# Mutating a minibinder against a CRM domain-containing protein

The target is a CRM domain-containing protein from Lactobacillaceae: MIIKGKKNSFLRGKAQTIKPLIQIGHEGLSDNLLDQIELQVNKNELIKISLLQNTMVDANGLIDALTEFDDQIVPVQTIGSKVVIYKKAPKIKNRKISLELEKI

The starting minibinder is: SEEERRRKLPEVLDRIERLFRAGDRYFVYPGETPEERERRIALSREIVRRLREEGVPEAVLRRFRELTRGELAPGVSPRQAAVIERLLRRLLE

Here is the predicted structure of the unmutated complex.
């Protein structure tokens, strides 16, 4: 799934002010880490993940793994060692960014 | 239809293989030794090989369930298994 045009620009703008919630180091992609990513993206809809220098995971590999595990995850941006993903929250009470996207 | 399912099966198998390769390449299991990791990867590759031998979607799902409860179980994580089951069930709808 890919978001293009003005919607992607909106998400990139939002991403400028968010801090990485999740850091991936030598642990790589464990089941626990994937659970944390799912928890955060399901709640916040837009999250930033930092790839630490001691990781074997690169940005493309992270994106490939995440989108294979959850086809609702949309890659938004990769800048340096940071990856931004978006997912429409499954719970309506958490839908804030997704509601803004519908207006664009 | 059965013809549409047979046509889509190769695409689903390719996605399943990519899921295993992502797990092989990026997953880290707590306490796993390098030898245990090599064995897990070899098992995941064998799972994919055996699934590709099946030509009927129902047989692929049955085979997957058998393999993940047997000797090849260490080659797949519970998260991978859940995704793969969902992909195969969706194909069978």
């Amino acid at each position: 799934m890919i978001i293009k045009g003005k919607k992607n620009s909106f998400l990139r703008g939002k991403a400028q002010t968010i801090k990485p919630l999740i850091q991936i180091g030598h642990e790589g992609l464990s089941d626990n880490l994937l659970d944390q990513i799912e928890l955060q993206v399901n709640k916040n809809e837009l999250i930033k993940i930092s790839l630490l220098q001691n990781t074997m995971v690169d940005a493309n590999g992270l994106i490939d793994a995440l989108t294979e595990f959850d086809d609702q995850i949309v890659p938004v941006q990769t800048i340096g060692s940071k990856v931004v993903i978006y997912k429409k929250a499954p719970k309506i009470k958490n839908r804030k960014i997704s509601l803004e996207l519908e207006k664009i | 239809s059965e013809e549409e399912r047979r046509r889509k099966l190769p695409e689903v198998l390719d996605r399943i293989e990519r899921l295993f390769r992502a797990g092989d390449r990026y997953f880290v299991y707590p306490g796993e030794t390098p030898e245990e990791r090599e064995r897990r990867i070899a098992l995941s590759r064998e799972i994919v090989r055996r699934l590709r031998e099946e030509g009927v979607p129902e047989a692929v799902l049955r085979r997957f369930r058998e393999l993940t409860r047997g000797e090849l179980a260490p080659g797949v994580s519970p998260r991978q298994a859940a995704v793969i089951e969902r992909l195969l069930r969706r194909l069978l709808e």

Every structure and binding outcome here is a prediction, with no experimental measurement behind it.

## Helix 1 and the loop that follows

Step 1 makes the mutation F27Y in the starting design, our first reference. The binder's F27 sits in a loop against target L29, L34 and F69. With this mutation, the binder is predicted to bind about as strongly. Y27 hydrogen-bonds to target D31 but leaves L29, so gain and loss may cancel. The reference stays.

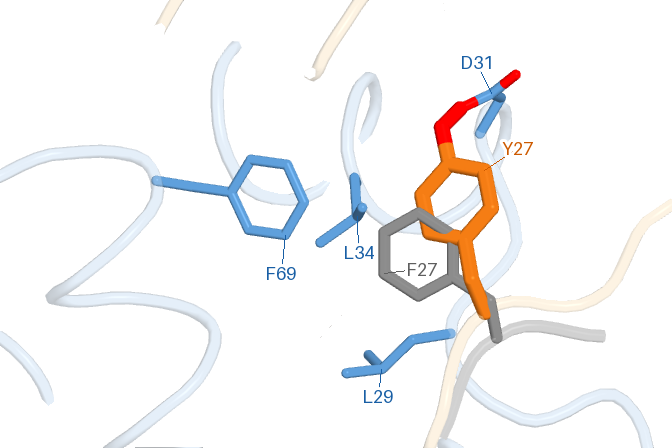
F27Y, with the old side chain in gray, the new one in orange and target L29, D31, L34 and F69 in blue. The close-ups each come from a single predicted structure, whose polar contacts are dashed; the discussion ignores those that don't recur across predictions.

Step 2 is L19W+S77N. On binder helix 1, L19 rests on target E68 and F69, while the binder's loop residue S77 has no steady partner. After these mutations, predicted affinity is lower. No reliable bound arrangement emerges. Tryptophan may be too bulky here, but either mutation could be responsible.

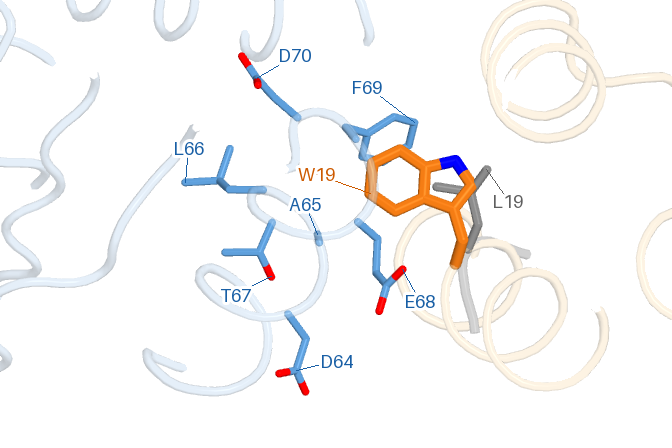
L19W laid onto the reference pose, beside target A65, E68 and F69.

Step 3, L19F+Y26F, changes the same leucine along with Y26, which ends helix 1, touches target L29, V57 and G61, and shares a backbone hydrogen bond with L29. The expected effect on affinity is detrimental. The binder cannot be placed with confidence, so contacts cannot separate the larger ring at 19 from the missing hydroxyl at 26.

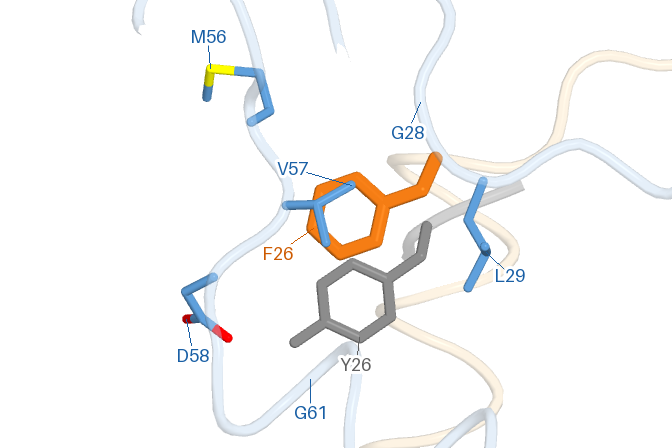
Y26F near target L29, V57, D58 and G61.

Step 4 is R15Y. From helix 1, R15 forms a salt bridge with target E68 and hydrogen-bonds to its backbone. The prediction: a worse binder. The new contacts are uncertain, but neutral tyrosine cannot form a salt bridge, a plausible cause.

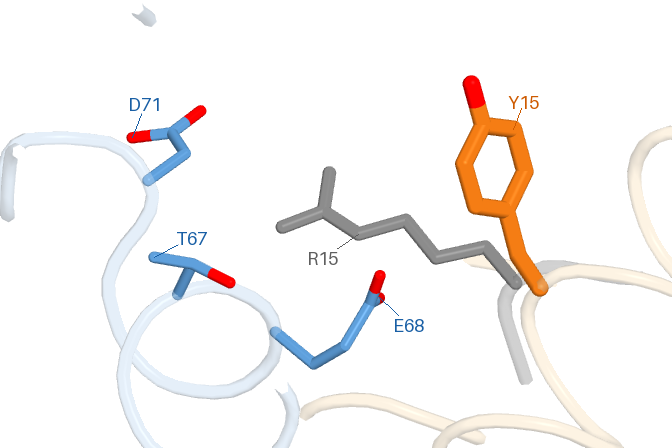
R15Y beside target T67, E68 and D71.

Step 5 is K8R+A22L, both on helix 1. K8 makes no steady contact, and A22 touches target A65. Mutated this way, the binder is predicted to bind far more strongly, and it becomes the reference. R8 still has no steady partner, whereas L22 spans target D64, A65 and E68. Binder S77 and the backbone of R79 also gain hydrogen bonds to target D31. Fuller packing by leucine is a likely explanation, though this step does not isolate it.

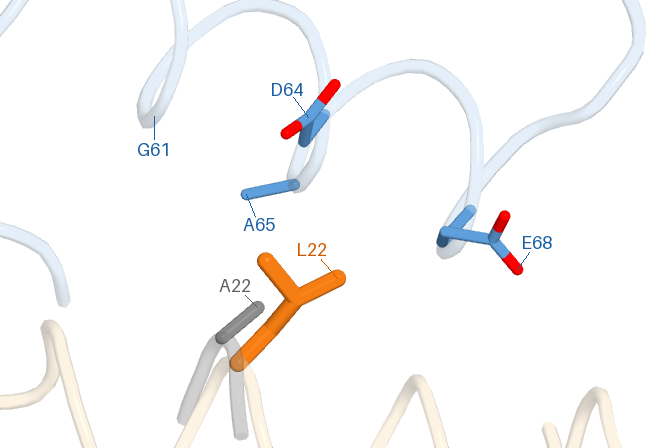
A22L beside target D64, A65 and E68.

Step 6, L22S, replaces the leucine lying across target D64, A65 and E68. Afterward, computed affinity is far lower. S22 reaches only A65, and binder R15, Y26 and S77 lose hydrogen bonds. A sizeable nonpolar side chain here seems to steady the wider interface.

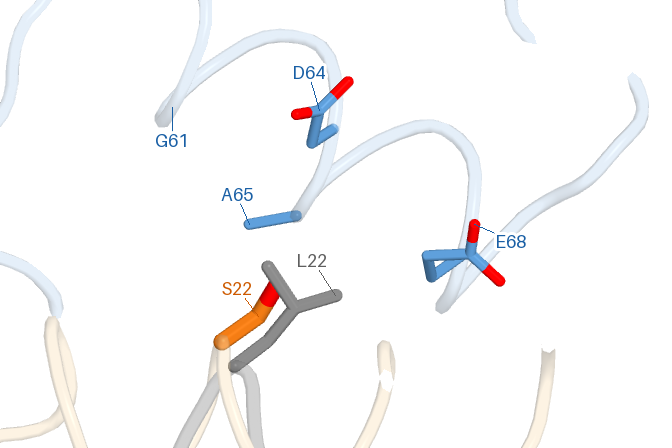
L22S beside target D64, A65 and E68.

## The contact faces of helices 4 and 1

Step 7 is R79I. On binder helix 4, R79 forms salt bridges with target D35 and E38, touches L34 and F69, and bonds to D31 through its backbone. The predicted effect is strongly detrimental. No dependable complex results, probably because short, uncharged isoleucine cannot pair with these acids.

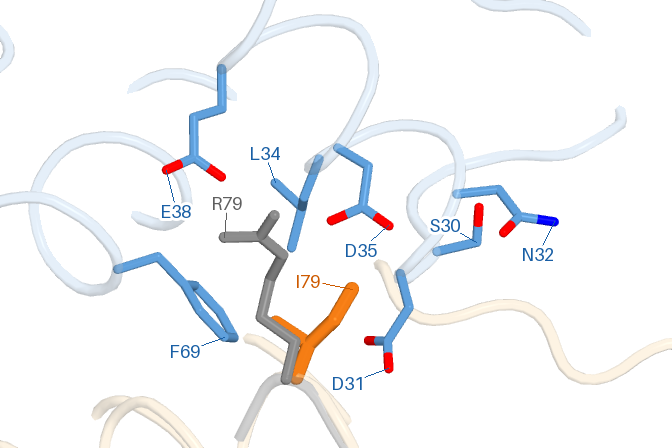
R79I laid onto the reference pose, near target D31, L34, D35 and E38.

Step 8 makes Y26F alone. In this reference, Y26 lies against target L29, V57 and G61 and hydrogen-bonds to D58. The modelled result: a worse binder. F26 keeps the packing and makes a backbone bond with target L29, but loses the bond to D58, which suggests that the hydroxyl contributes.

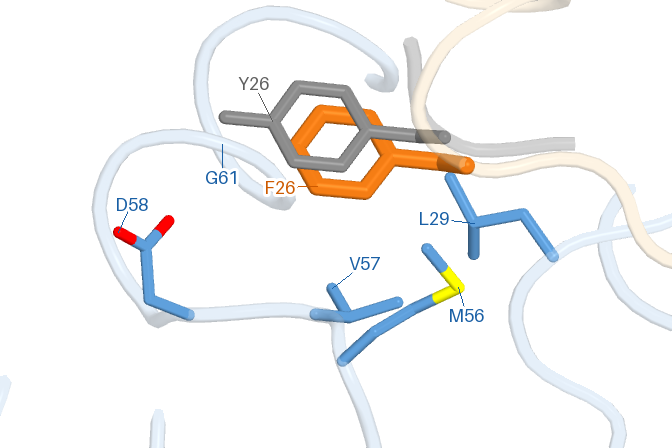
Y26F among target L29, V57, D58 and G61.

Step 9 is R15V+R90E. R15 now pairs with target E68 and D71, while R90 on helix 4 only grazes D71. With both mutations, the binder is expected to bind far less strongly. V15 hardly reaches E68, E90 has no steady contact, and binder R79 loses its bridge to target E38. Losing positive charge beside an acidic surface probably hurts, though each mutation's share is unknown.

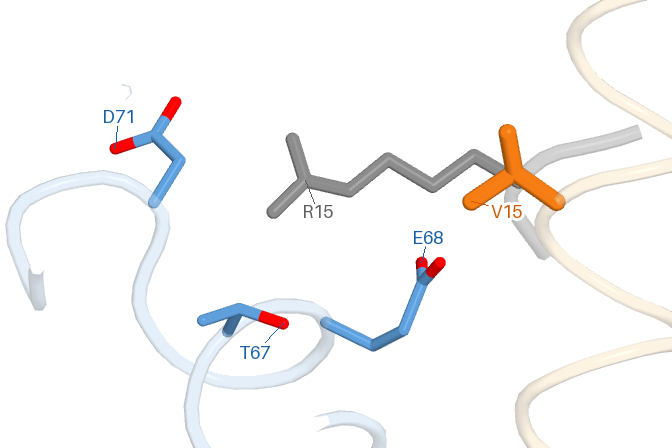
R15V beside target T67, E68 and D71.

Step 10, Y26A, removes both the ring that meets target L29, V57 and G61 and the hydroxyl that reaches D58. After this mutation, predicted affinity is far lower. The binder has no convincing placement. The drop exceeds that of Y26F, so the ring itself appears to matter.

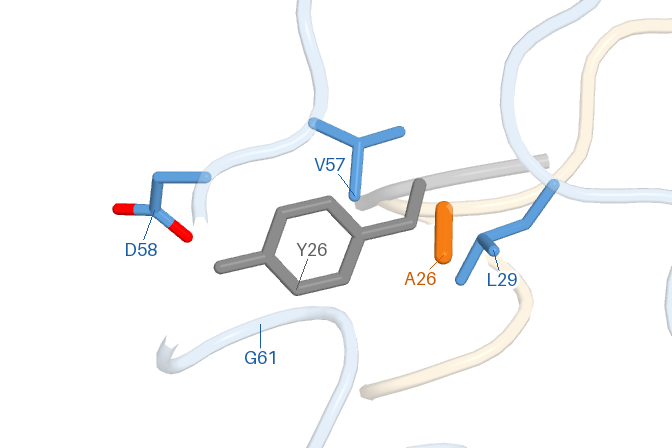
Y26A laid onto the reference pose, near target L29, V57, D58 and G61.

Step 11 is L19G, at the leucine resting on target E68 and F69. The computed effect on affinity is detrimental. G19 only brushes E68, binder R15 and R18 each lose a bond to that glutamate, and binder L22 leaves target A65. Glycine removes packing and may also loosen the helix.

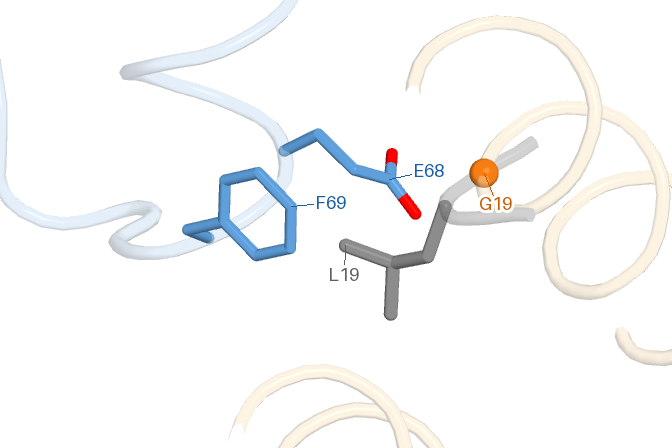
L19G beside target E68 and F69.

## Around target L29 and D31

Step 12 is S77A, at the loop serine that hydrogen-bonds to target D31. The prediction: a worse binder. A77 makes only glancing contact with D31, and the missing hydroxyl is the simplest explanation.

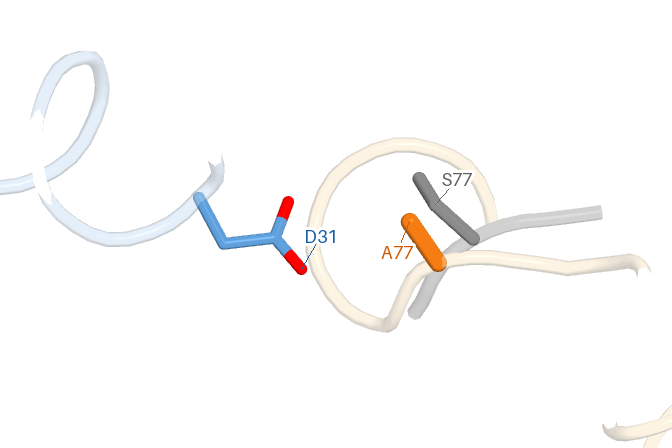
S77A beside target D31.

Step 13 makes F27Y in the reference carrying K8R+A22L, where F27 still touches target L29, L34 and F69. So mutated, the binder is predicted to bind more strongly, and it becomes the reference. Y27 keeps those contacts, adds target S30 and hydrogen-bonds to D31. In step 1 that bond came at the expense of L29. Having both may explain the difference, and shows why a mutation must be judged in its background.

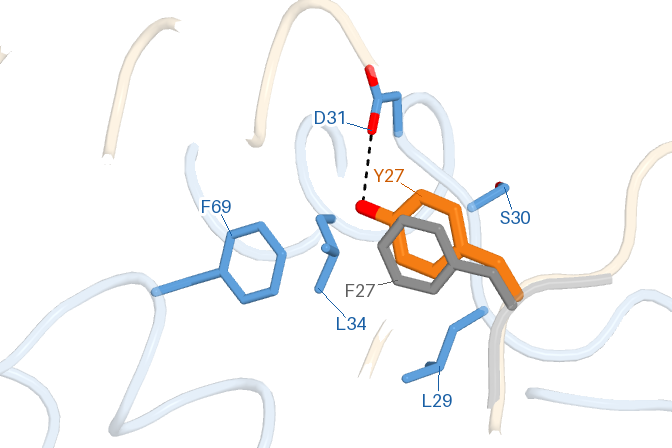
F27Y among target L29, S30, D31, L34 and F69.

Step 14 is L22P+Y26E. L22 covers target D64, A65 and E68, and Y26 meets target L29, V57 and G61. After these mutations, modelled affinity is far lower. No trustworthy pose emerges, and either change could be to blame: proline disrupts helices, and glutamate swaps a ring for a negative charge near target D58.

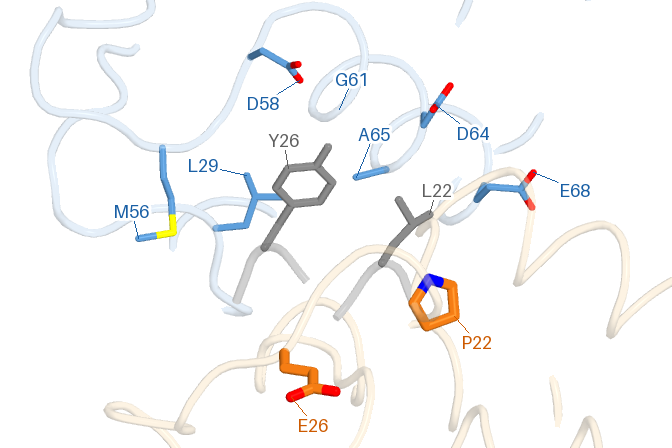
L22P+Y26E laid onto the reference pose, near target L29, D58, A65 and E68.

Step 15 is Y27T+P78K. Y27 touches target L29, S30, L34 and F69 and bonds to D31, which P78 on helix 4 scarcely reaches. The expected effect is detrimental. T27 contacts only target L29, bonding to its backbone, and the K78 backbone bonds to D31. Binder V28 shifts its backbone bond from target L29 to E27. The new bonds may not repay the lost aromatic packing, although P78K could also contribute.

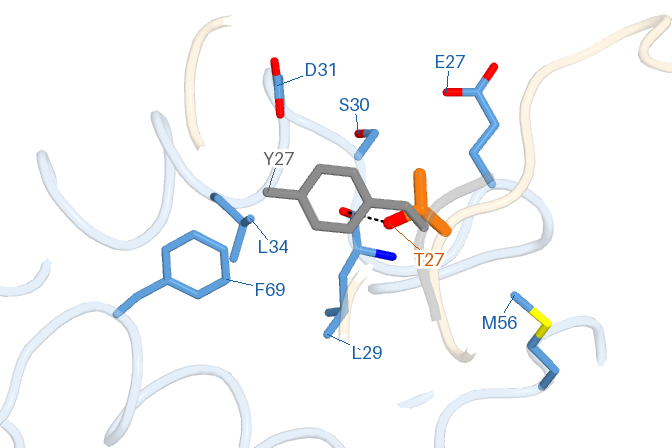
Y27T near target E27, L29, D31 and L34.

## Helix 4 and binder positions 26 to 28

Step 16 is V28E+V83R. The loop residue V28 touches target E27 and pairs backbones with L29, while V83 on helix 4 meets target F69. The computed result: a far worse binder. Its position on the target is uncertain. Glutamate may repel target E27, and arginine may fit poorly against F69, but neither is tested alone.

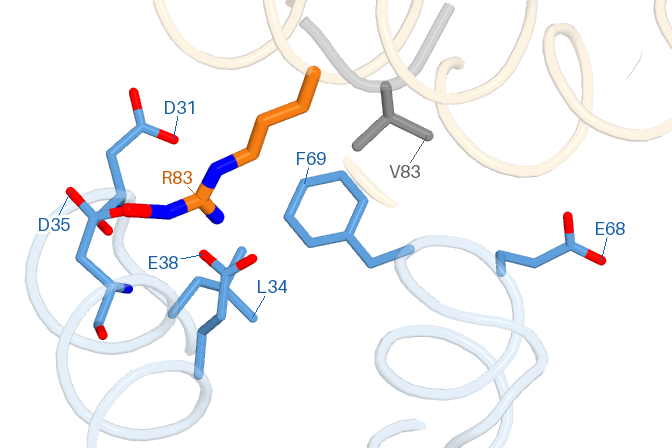
V83R near target L34, E38 and F69.

Step 17 is G55P+Q80M. G55 lies in a binder loop without steady target contact, and Q80 on helix 4 touches target F69. With this pair, the binder is predicted to bind more strongly, and it becomes the reference. P55 gains no partner, M80 stays on F69, and binder R79 leaves that ring. The contacts do not explain the gain. Methionine may suit the ring better, or proline may stiffen the loop.

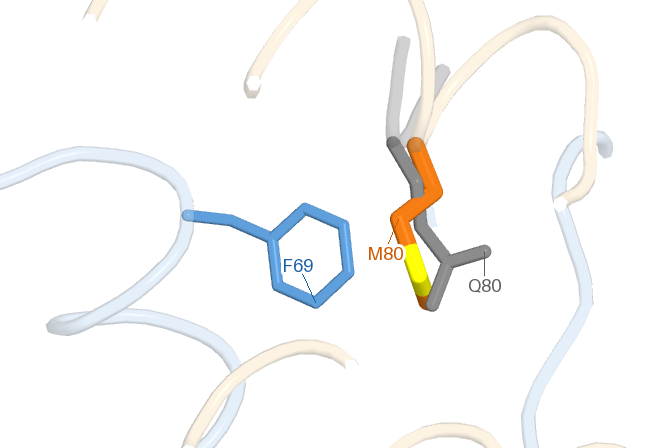
Q80M beside target F69.

Step 18 is Y26F+V28H. Both residues pair backbones with target L29. Y26 also touches target V57 and G61 and bonds to D58, and V28 touches target E27. After these mutations, expected affinity is far lower. F26 and H28 keep the packing and backbone bonds, and F26 adds target M56, but the D58 bond disappears. Binder R15 also loses its bridge to target D71 and some contact with E68. The lost hydroxyl probably matters, as in step 8, and histidine may add to the cost.

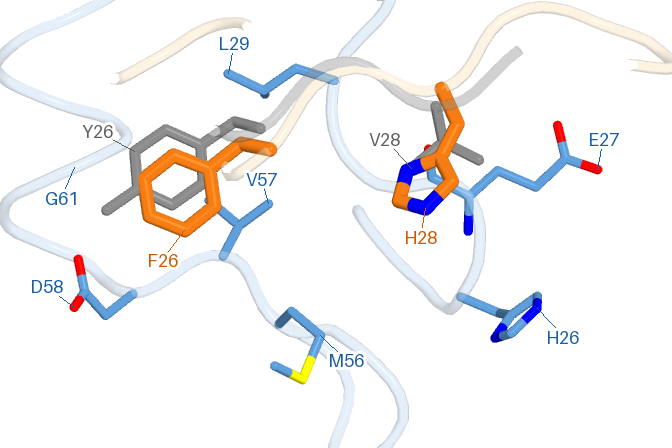
Y26F+V28H near target E27, L29, M56 and D58.

## The whole interface

The best design carries K8R+A22L+F27Y+G55P+Q80M and is predicted to bind far better than the start, with a confidently modelled interface.

Its sequence is: SEEERRRRLPEVLDRIERLFRLGDRYYVYPGETPEERERRIALSREIVRRLREEPVPEAVLRRFRELTRGELAPGVSPRMAAVIERLLRRLLE

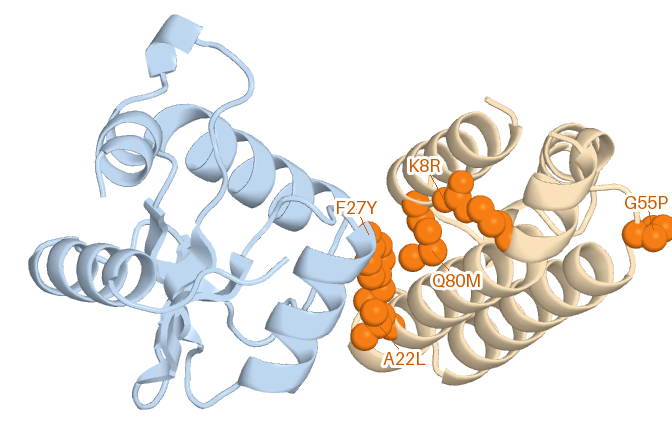
The final complex, with the target in pale blue, the binder in pale orange and the side chains that differ from the start as orange spheres.

The predictions favor a binder that covers this target's nonpolar patches and meets the surrounding acids with positive charges and hydroxyls. On helix 1, that means arginines at 15 and 18 facing target E68, with leucines at 19 and 22 against the same target helix. Tyrosines at binder positions 26 and 27 surround target L29 and reach D58 and D31, while binder V28 pairs backbones with L29. Binder S77 and R79 engage target D31, D35 and E38, binder M80 and V83 cover target F69, and binder R90 pairs with target D71. Support for positions 18, 28, 80, 83 and 90 is weaker, since none is mutated alone.

The predictions disfavor shrinking the leucines at 19 and 22, removing the hydroxyls at 26, 27 or 77, and replacing the arginines at 15 or 79. Less certainly, they also argue against aromatic bulk at 19, proline within helix 1 and new negative charges facing this acidic surface.